Scientist: Which surface of the target does the binder cover?

Colleague: A short helix and its flanking loops, plus a neighboring stretch of strand, on an FAD-binding domain-containing protein from Microvirga ossetica. The binder is an antibody Fv. All structures and effects here come from computed models of the interface, and none is confirmed by experiment.

Scientist: Here are the sequences, numbered sequentially along each chain.

Target: MSSHSRSNAAHDSLQLLCESTITQIGVNYRGSRLSDGSAGSVRGGDRLPWVTTASSAGEEDDNFAPLRTLKWQVHVYGECGAGIAEACARRGLALHVFPWQAMTARAGLKQGAVYLVRPDGHIGLADPDASPARLEQYLDTRGVQP

Starting antibody: VH: QVQLTESGPGLVAPSQSLSITCTVSGFSLTSYFIHWVRQPPGKGLEWLVVIWPDGDKYYNSALKSRLSISKDNSKSQVFLKMNSLQTDDTAMYYCAREDDYNYWGQGTTLTVSS VL: DIELTQSPATLSVTPGDSVSLSCRASQSISKYLHWYQQKSHESPRLLIKYAKESLSGIPSRFSGSGSGTDFTLSINSVETEDFGMYFCQQVLLFPLTFGGGTKLEIK

Computed backbone of the complex, before any changes:
Amino acid sequence: MSSHSRSNAAHDSLQLLCESTITQIGVNYRGSRLSDGSAGSVRGGDRLPWVTTASSAGEEDDNFAPLRTLKWQVHVYGECGAGIAEACARRGLALHVFPWQAMTARAGLKQGAVYLVRPDGHIGLADPDASPARLEQYLDTRGVQP
Amino acid sequence: QVQLTESGPGLVAPSQSLSITCTVSGFSLTSYFIHWVRQPPGKGLEWLVVIWPDGDKYYNSALKSRLSISKDNSKSQVFLKMNSLQTDDTAMYYCAREDDYNYWGQGTTLTVSS
Amino acid sequence: DIELTQSPATLSVTPGDSVSLSCRASQSISKYLHWYQQKSHESPRLLIKYAKESLSGIPSRFSGSGSGTDFTLSINSVETEDFGMYFCQQVLLFPLTFGGGTKLEIK
């Protein structure tokens, strides 16, 4: 497998499934109001970059796997603070923590940042400071129901 | 067509500072990671630092207190600085672009000697 | 930091021999290992990426195997231009450490 720009047939199929779920002009209208912040090279409104990671046991994981739920979810790449975990629990948001590795850095993802991922696989909030208050304010001001 | 060329002072006295420049052509520094690696004479390779397209950085922790990296995207140049040089900093210094083929410069020799 | 241990330190062979070079990681790095060749007075050249992936322009006699902690670079029927140093590098976690190298020399 080449760098972050290459995927195999299984990953291509998952990516295509996520992309085919939502492709509306109306999403862009609401997406502008739903797009907030940037962390690393990833901005609110961008599609979540696809990345593979290796577990401590050496197994490969894939950050698109949780997107199958088609629900709002939070991703953190690296260490996740207790405040974010608590905020996600209070709001019924799934929290997915992936290891920080060279491959995640290549994908443009910031270590420890909060990425609130929309059901369509686009970023709603990208916050390099991983602020629980900012996450909850985003949800409240935009009426997001996880 | 992708080229990286290192240039530096060659000979530096102990306790002084090193400044080495990597000049690139055939690609944009806003699109690729640049790494610095050194190799003491007759020895192996030591990874030093990487700089992201967006300017973020990660230093080898053993050298972090003495290293800094920066770049000028418009001049296609990456700058490596190292303070408090000692004789065991004598090495060939390489810059490299990270991708499928990992392009390397030819290297520039630094000798730290009184 | 992840340590990489290469063995043997030196391998003396006759052209035409087939050889294997070992790289062992101090913890699992999955497939995230690169192999480099460095001839005298030259910059390193990438031979194999991600443990097993070949590259355009690299002779097919070079191949990689392994995952986790134990990796092997194989050279089938060594040619005279293959003599030099070989390094492994882990590319999973910063700092992206190198092994100490294996010198392939003519017997």
């Amino acid at each position: 497998m080449s760098s972050h720009s290459r995927s195999n047939a299984a990953h291509d199929s998952l990516q295509l499934l996520c992309e085919s779920t939502i492709t509306q002009i109306g999403v862009n209208y609401r997406g502008s109001r739903l797009s907030d912040g940037s962390a690393g090279s990833v901005r609110g409104g961008d599609r979540l970059p696809w990345v593979t990671t290796a577990s401590s046991a050496g197994e490969e994981d894939d950050n698109f796997a949780p997107l199958r739920t088609l629900k709002w979810q939070v991703h953190v790449y690296g260490e996740c603070g207790a405040g974010i975990a608590e905020a996600c629990a209070r709001r019924g948001l799934a929290l997915h923590v992936f290891p920080w590795q060279a491959m995640t850095a290549r994908a443009g993802l910031k270590q420890g940042a909060v990425y609130l991922v929309r059901p369509d696989g686009h970023i709603g909030l990208a916050d390099p400071d991983a602020s629980p208050a900012r996450l909850e304010q985003y949800l409240d001001t935009r009426g997001v129901q996880p | 067509q992708v080229q990286l060329t290192e240039s530096g002072p060659g000979l530096v006295a102990p306790s002084q500072s090193l400044s080495i420049t990597c000049t690139v052509s055939g690609f944009s520094l806003t699109s690729y990671f640049i790494h610095w690696v050194r190799q003491p004479p007759g020895k192996g390779l030591e990874w030093l630092v990487v700089i992201w397209p967006d300017g973020d950085k990660y230093y080898n922790s053993a050298l972090k207190s003495r290293l800094s990296i920066s770049k000028d995207n418009s001049k296609s140049q990456v700058f490596l600085k190292m303070n408090s040089l000692q004789t065991d900093d004598t090495a060939m210094y390489y810059c490299a672009r990270e991708d499928d083929y990992n392009y390397w410069g030819q290297g520039t020799t630094l000798t730290v000697s009184s | 930091d992840i340590e990489l241990t290469q063995s043997p330190a030196t391998l003396s062979v006759t052209p035409g021999d087939s050889v294997s070079l070992s790289c062992r990681a101090s913890q699992s790095i999955s497939k995230y290992l690169h192999w480099y060749q460095q001839k005298s007075h030259e910059s390193p050249r990438l031979l194999i990426k991600y443990a097993k992936e070949s590259l355009s322009g690299i002779p097919s006699r070079f191949s990689g195997s392994g995952s986790g902690t134990d990796f092997t670079l194989s050279i089938n029927s060594v040619e005279t231009e293959d003599f030099g140093m070989y390094f492994c590098q882990q590319v999973l976690l910063f700092p992206l450490t190198f092994g100490g190298g294996t010198k392939l020399e003519i017997k």

Round one tries light-chain Y50F and F94Y. What happens?

Colleague: The predicted effect is negative. In the parent, our best design so far, light-chain Phe94 in CDR-L3 rests on target Ala102 and Ala105, while Tyr50 only grazes target Arg106. The variant has no reliable placement. An added hydroxyl may suit those nonpolar alanines poorly, but either mutation could be responsible.

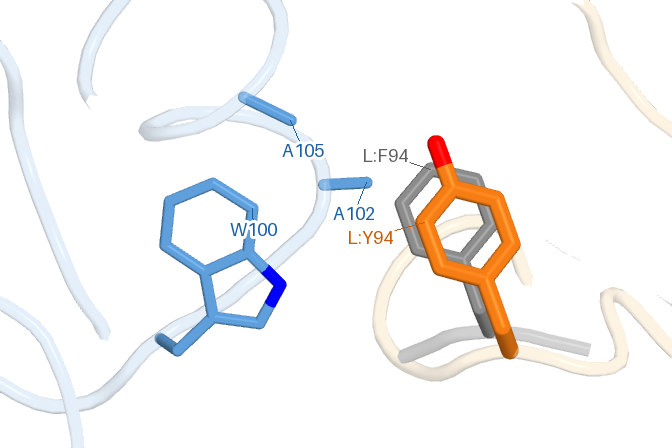
Light-chain F94Y, laid onto the parent's pose, by target Trp100, Ala102 and Ala105, with the old side chain gray, the new orange and target residues blue. Here and below, any dashes link polar atoms that lie close in one sampled model; some don't hold up in repeat predictions, and the text doesn't count them.

Scientist: What about heavy-chain F33E and E98Y with light-chain Y32N?

Colleague: That is computed to be strongly unfavorable, with no dependable pose. Heavy-chain Phe33 packs against target Arg106, and Glu98 forms a salt bridge with it. Light-chain Tyr32 hydrogen-bonds to target Thr52 and Glu60 and lies against Met103. Disturbing both sides of the site probably costs too much.

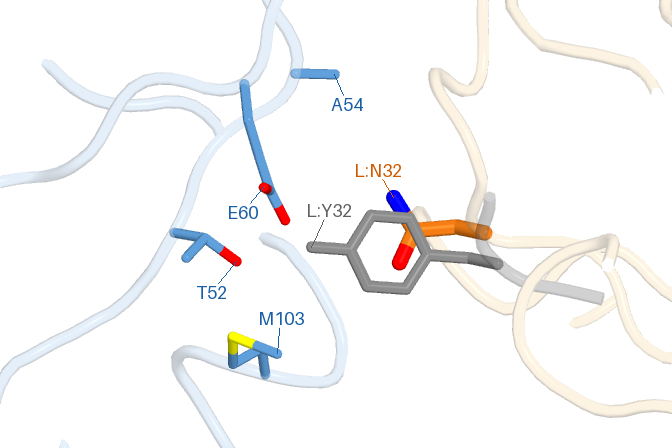
Light-chain Y32N near target Thr52, Ala54, Glu60 and Met103.

Scientist: And heavy-chain P53T, Y58E and D100E?

Colleague: The predicted effect is positive, making this the parent. Position 53 has no lasting contact either way, Glu58 newly brushes target Trp100, and Glu100 drops a faint contact with target Ser2 and Ser3. Heavy-chain Trp52 gains packing on target Arg106. These small shifts don't clearly explain the gain.

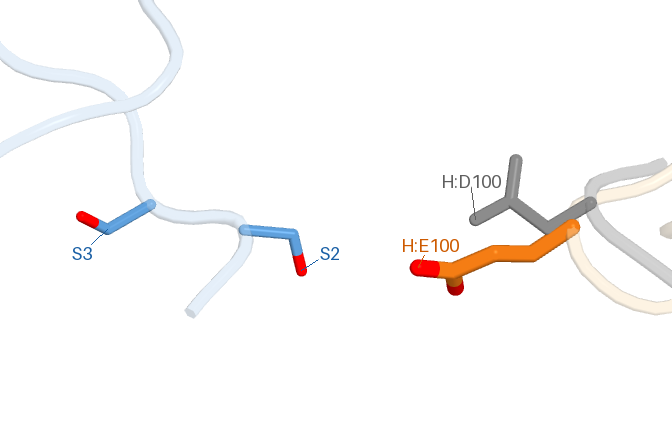
Heavy-chain D100E with target Ser2 and Ser3.

Scientist: Next comes heavy-chain F33L with light-chain Y32K and V91S.

Colleague: The predicted effect is large and negative, and the placement becomes uncertain. The rings against target Arg106 and Met103 both go, along with the valine grazing target Ala102. Flat aromatic faces may fit those long side chains better, though no mutation is isolated.

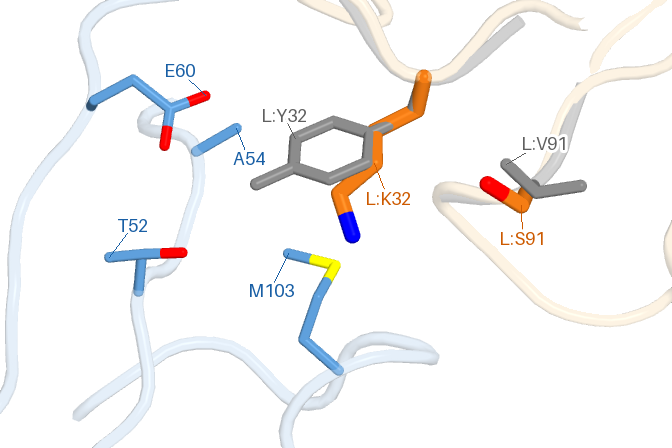
Light-chain Y32K and V91S, laid onto the parent's pose, near target Thr52, Ala54, Glu60 and Met103.

Scientist: How do heavy-chain E58Q and light-chain S30A and L96M fare?

Colleague: Together they are computed to be very unfavorable, leaving no trustworthy pose. Light-chain Ser30 in CDR-L1 hydrogen-bonds to target Glu60, which an alanine side chain cannot do. That is a plausible cause, since the other two original residues only skim target Trp100 and Ala102.

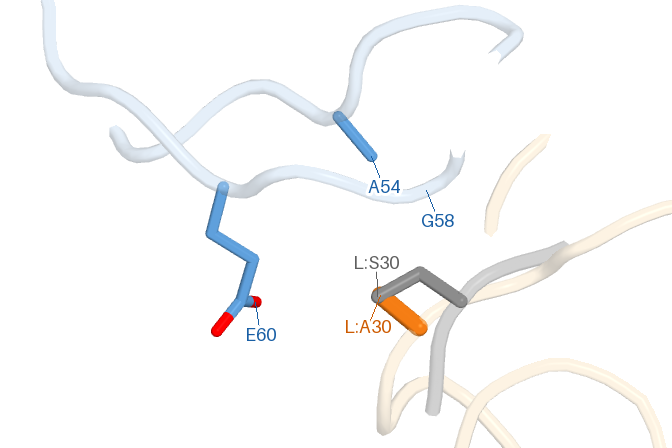
Light-chain S30A near target Ala54, Gly58 and Glu60.

Scientist: What does heavy-chain W52L do alone?

Colleague: It is computed to be favorable and is carried forward. The CDR-H2 tryptophan packs on target Ala105 and Arg106, whereas leucine hardly reaches Ala105. Heavy-chain Phe33 now packs on that alanine, so the smaller residue may let the helix settle against it.

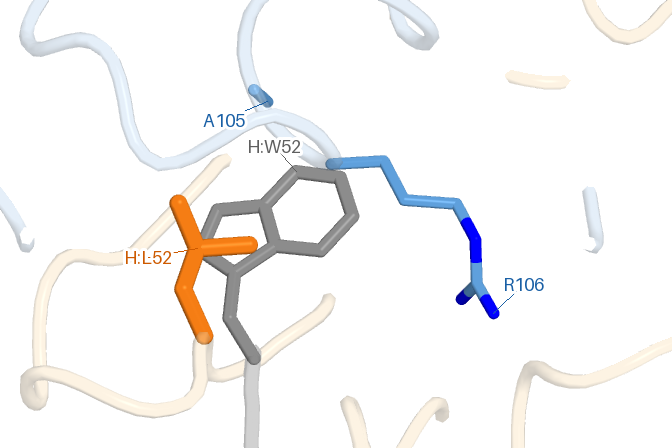
Heavy-chain W52L beside target Ala105 and Arg106.

Scientist: And light-chain F94T?

Colleague: Its predicted effect is sharply negative, and the complex cannot be placed reliably. Short, polar threonine presumably cannot cover target Ala102 and Ala105 as the phenyl ring does.

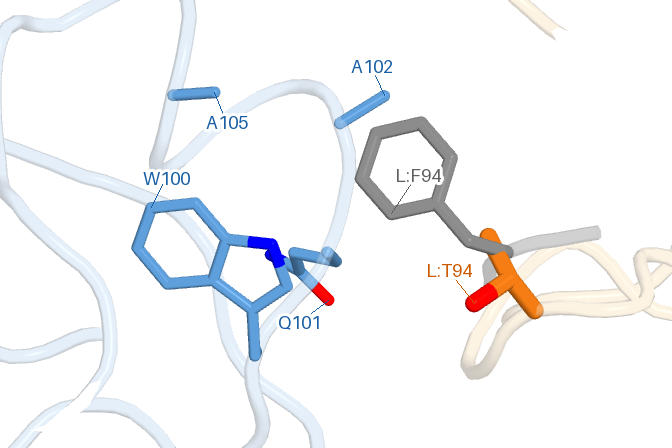
Light-chain F94T near target Trp100, Gln101, Ala102 and Ala105.

Scientist: The next round combines heavy-chain E98F with light-chain S30H and H34F.

Colleague: That combination is computed to be unfavorable. Heavy-chain Glu98 only grazes target Arg106 in this parent, and Phe98 makes a backbone hydrogen bond to it. Light-chain Ser30 now bonds to the backbone of target Gly58, while His30 bonds to target Thr52 and Thr53. Position 34 stays out of contact. The pose shifts, and despite further new contacts, light-chain Tyr32 loses target Glu60 and Leu92 loses target Gln101. Those losses may outweigh the gains.

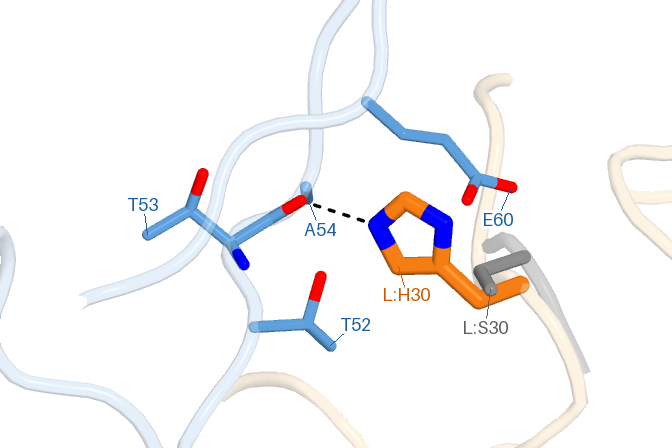
Light-chain S30H, with the old binder laid onto the new pose, near target Thr52, Thr53, Ala54 and Glu60.

Scientist: What about light-chain F94L?

Colleague: The predicted effect is strongly negative, without a credible pose. Leucine is nonpolar too, so covering target Ala102 and Ala105 seems to need the ring's size and flatness as well.

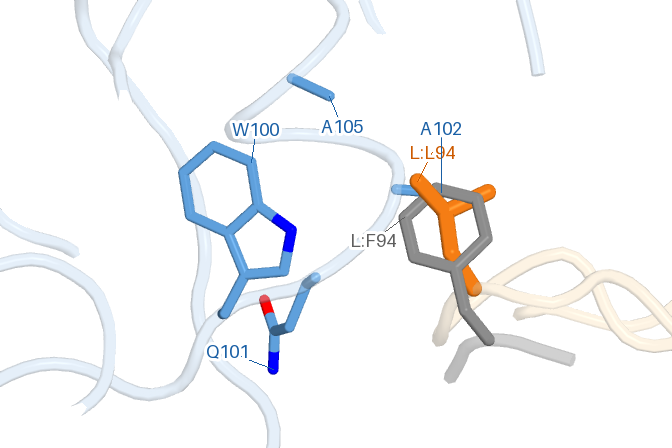
Light-chain F94L near target Trp100, Gln101, Ala102 and Ala105.

Scientist: And light-chain F94L together with heavy-chain D54E and E58Y?

Colleague: The set is computed to be highly unfavorable, again with uncertain placement. In the parent, heavy-chain Asp54 packs on target Gly40, and Glu58 hydrogen-bonds to target Trp100. F94L alone already does comparable damage, so we learn little about those two.

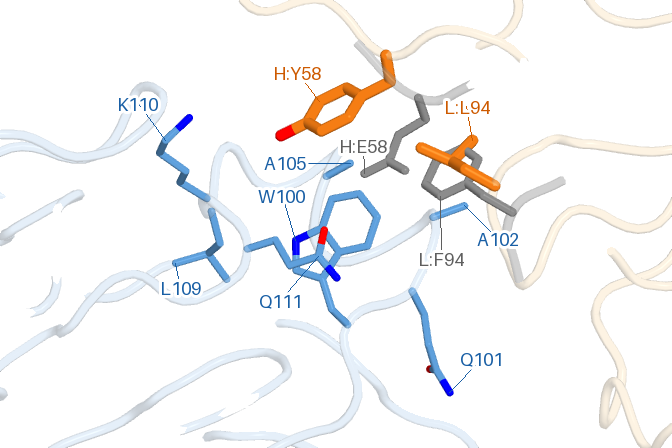
Light-chain F94L and heavy-chain E58Y near target Trp100, Ala102, Ala105, Lys110 and their neighbors.

Scientist: How about heavy-chain E58D and E98D with light-chain S54L?

Colleague: The predicted effect is about neutral, so the parent stays. Shorter heavy-chain Asp58 loses the hydrogen bond to target Trp100, while Asp98 turns a faint contact with target Arg106 into a salt bridge. These may cancel. Light-chain position 54 makes no steady contact either way.

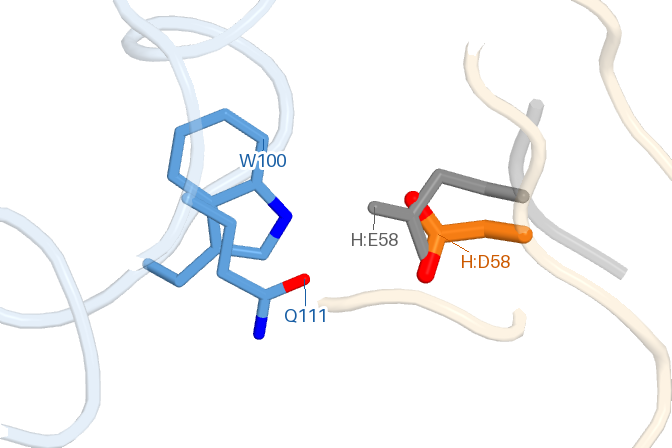
Heavy-chain E58D near target Trp100 and Gln111.

Scientist: Now heavy-chain D54K and light-chain L93N?

Colleague: This pair is computed to be favorable and becomes the parent. Heavy-chain Lys54 packs on target Ser41, where aspartate meets Gly40. Light-chain Asn93 replaces leucine's packing on target Gln101 with a hydrogen bond, a natural pairing of amides. Light-chain Ser30 regains its bond to target Glu60, though Tyr32 stops packing there. Neither mutation can take sole credit.

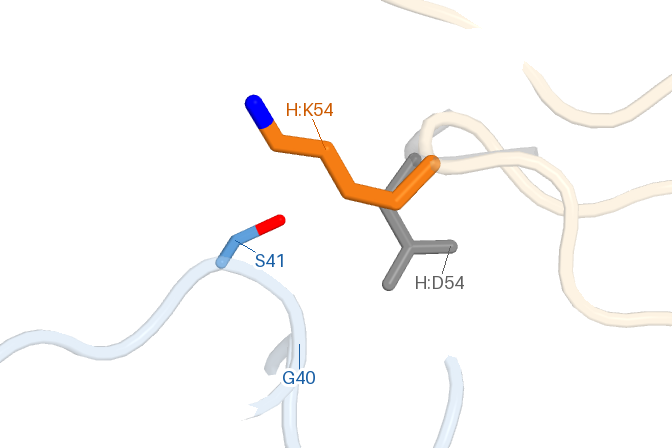
Heavy-chain D54K beside target Gly40 and Ser41.

Scientist: What follows from heavy-chain T53M with light-chain S30E and N93D?

Colleague: A large negative predicted effect. Light-chain Glu30 replaces the hydrogen bond to target Glu60 with a nearby like charge, probably causing repulsion. Asp93 loses the bond to target Gln101. Heavy-chain position 53 just brushes target Ser41 in both designs.

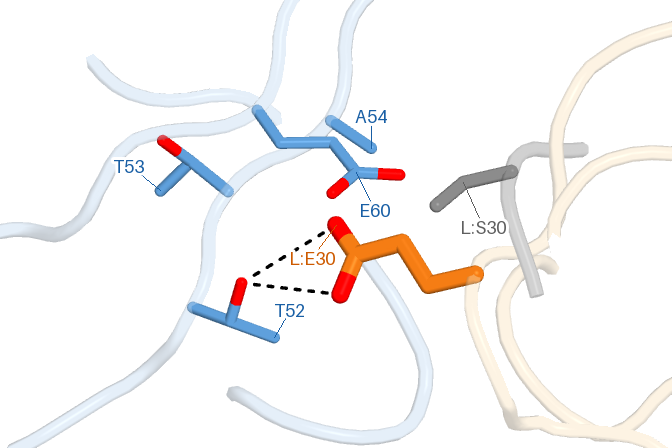
Light-chain S30E near target Thr52, Thr53, Ala54 and Glu60.

Scientist: And heavy-chain K54D with D99L?

Colleague: The predicted effect is essentially nil, and the parent is kept. Asp54 trades packing on target Ser41 for a glancing contact with Gly40. Position 99 stays off the target, but heavy-chain Glu100 gains a salt bridge with target Arg106. Either that compensates, or the lysine matters little.

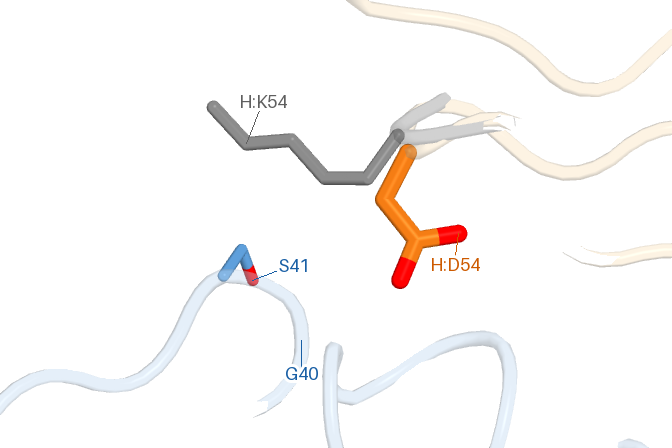
Heavy-chain K54D beside target Gly40 and Ser41.

Scientist: Which design is best overall?

Colleague: The one carrying heavy-chain W52L, P53T, D54K, Y58E and D100E with light-chain L93N. It is computed to be far more favorable than the start, with a confidently modelled interface.

Its sequence: VH: QVQLTESGPGLVAPSQSLSITCTVSGFSLTSYFIHWVRQPPGKGLEWLVVILTKGDKEYNSALKSRLSISKDNSKSQVFLKMNSLQTDDTAMYYCAREDEYNYWGQGTTLTVSS VL: DIELTQSPATLSVTPGDSVSLSCRASQSISKYLHWYQQKSHESPRLLIKYAKESLSGIPSRFSGSGSGTDFTLSINSVETEDFGMYFCQQVLNFPLTFGGGTKLEIK

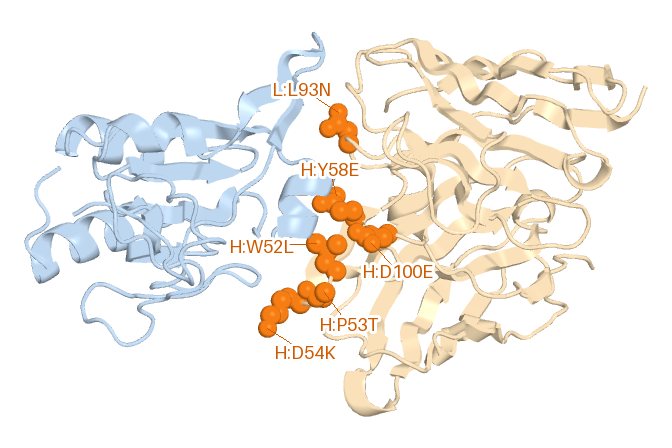
The whole final complex, target pale blue and binder pale orange, with side chains that differ from the start as orange spheres.

Scientist: So what does this target want from a binder?

Colleague: The predictions favor phenylalanines against its helix: light-chain Phe94 over Ala102 and Ala105, and heavy-chain Phe33 over Ala105 and Arg106, with leucine preferred to tryptophan at heavy-chain 52. Light-chain Tyr32 covers target Met103, and Leu92 packs on target Ala54 and Gln101.

Around that core, they favor matched polar partners: acids at heavy-chain 56, 58 and 98 for target Lys110, Trp100 and Arg106, light-chain Ser30 for target Glu60, and light-chain Asn93 for target Gln101. They argue against replacing light-chain Phe94 and, less certainly because those mutations come in groups, against removing the other two rings or putting an acid beside target Glu60.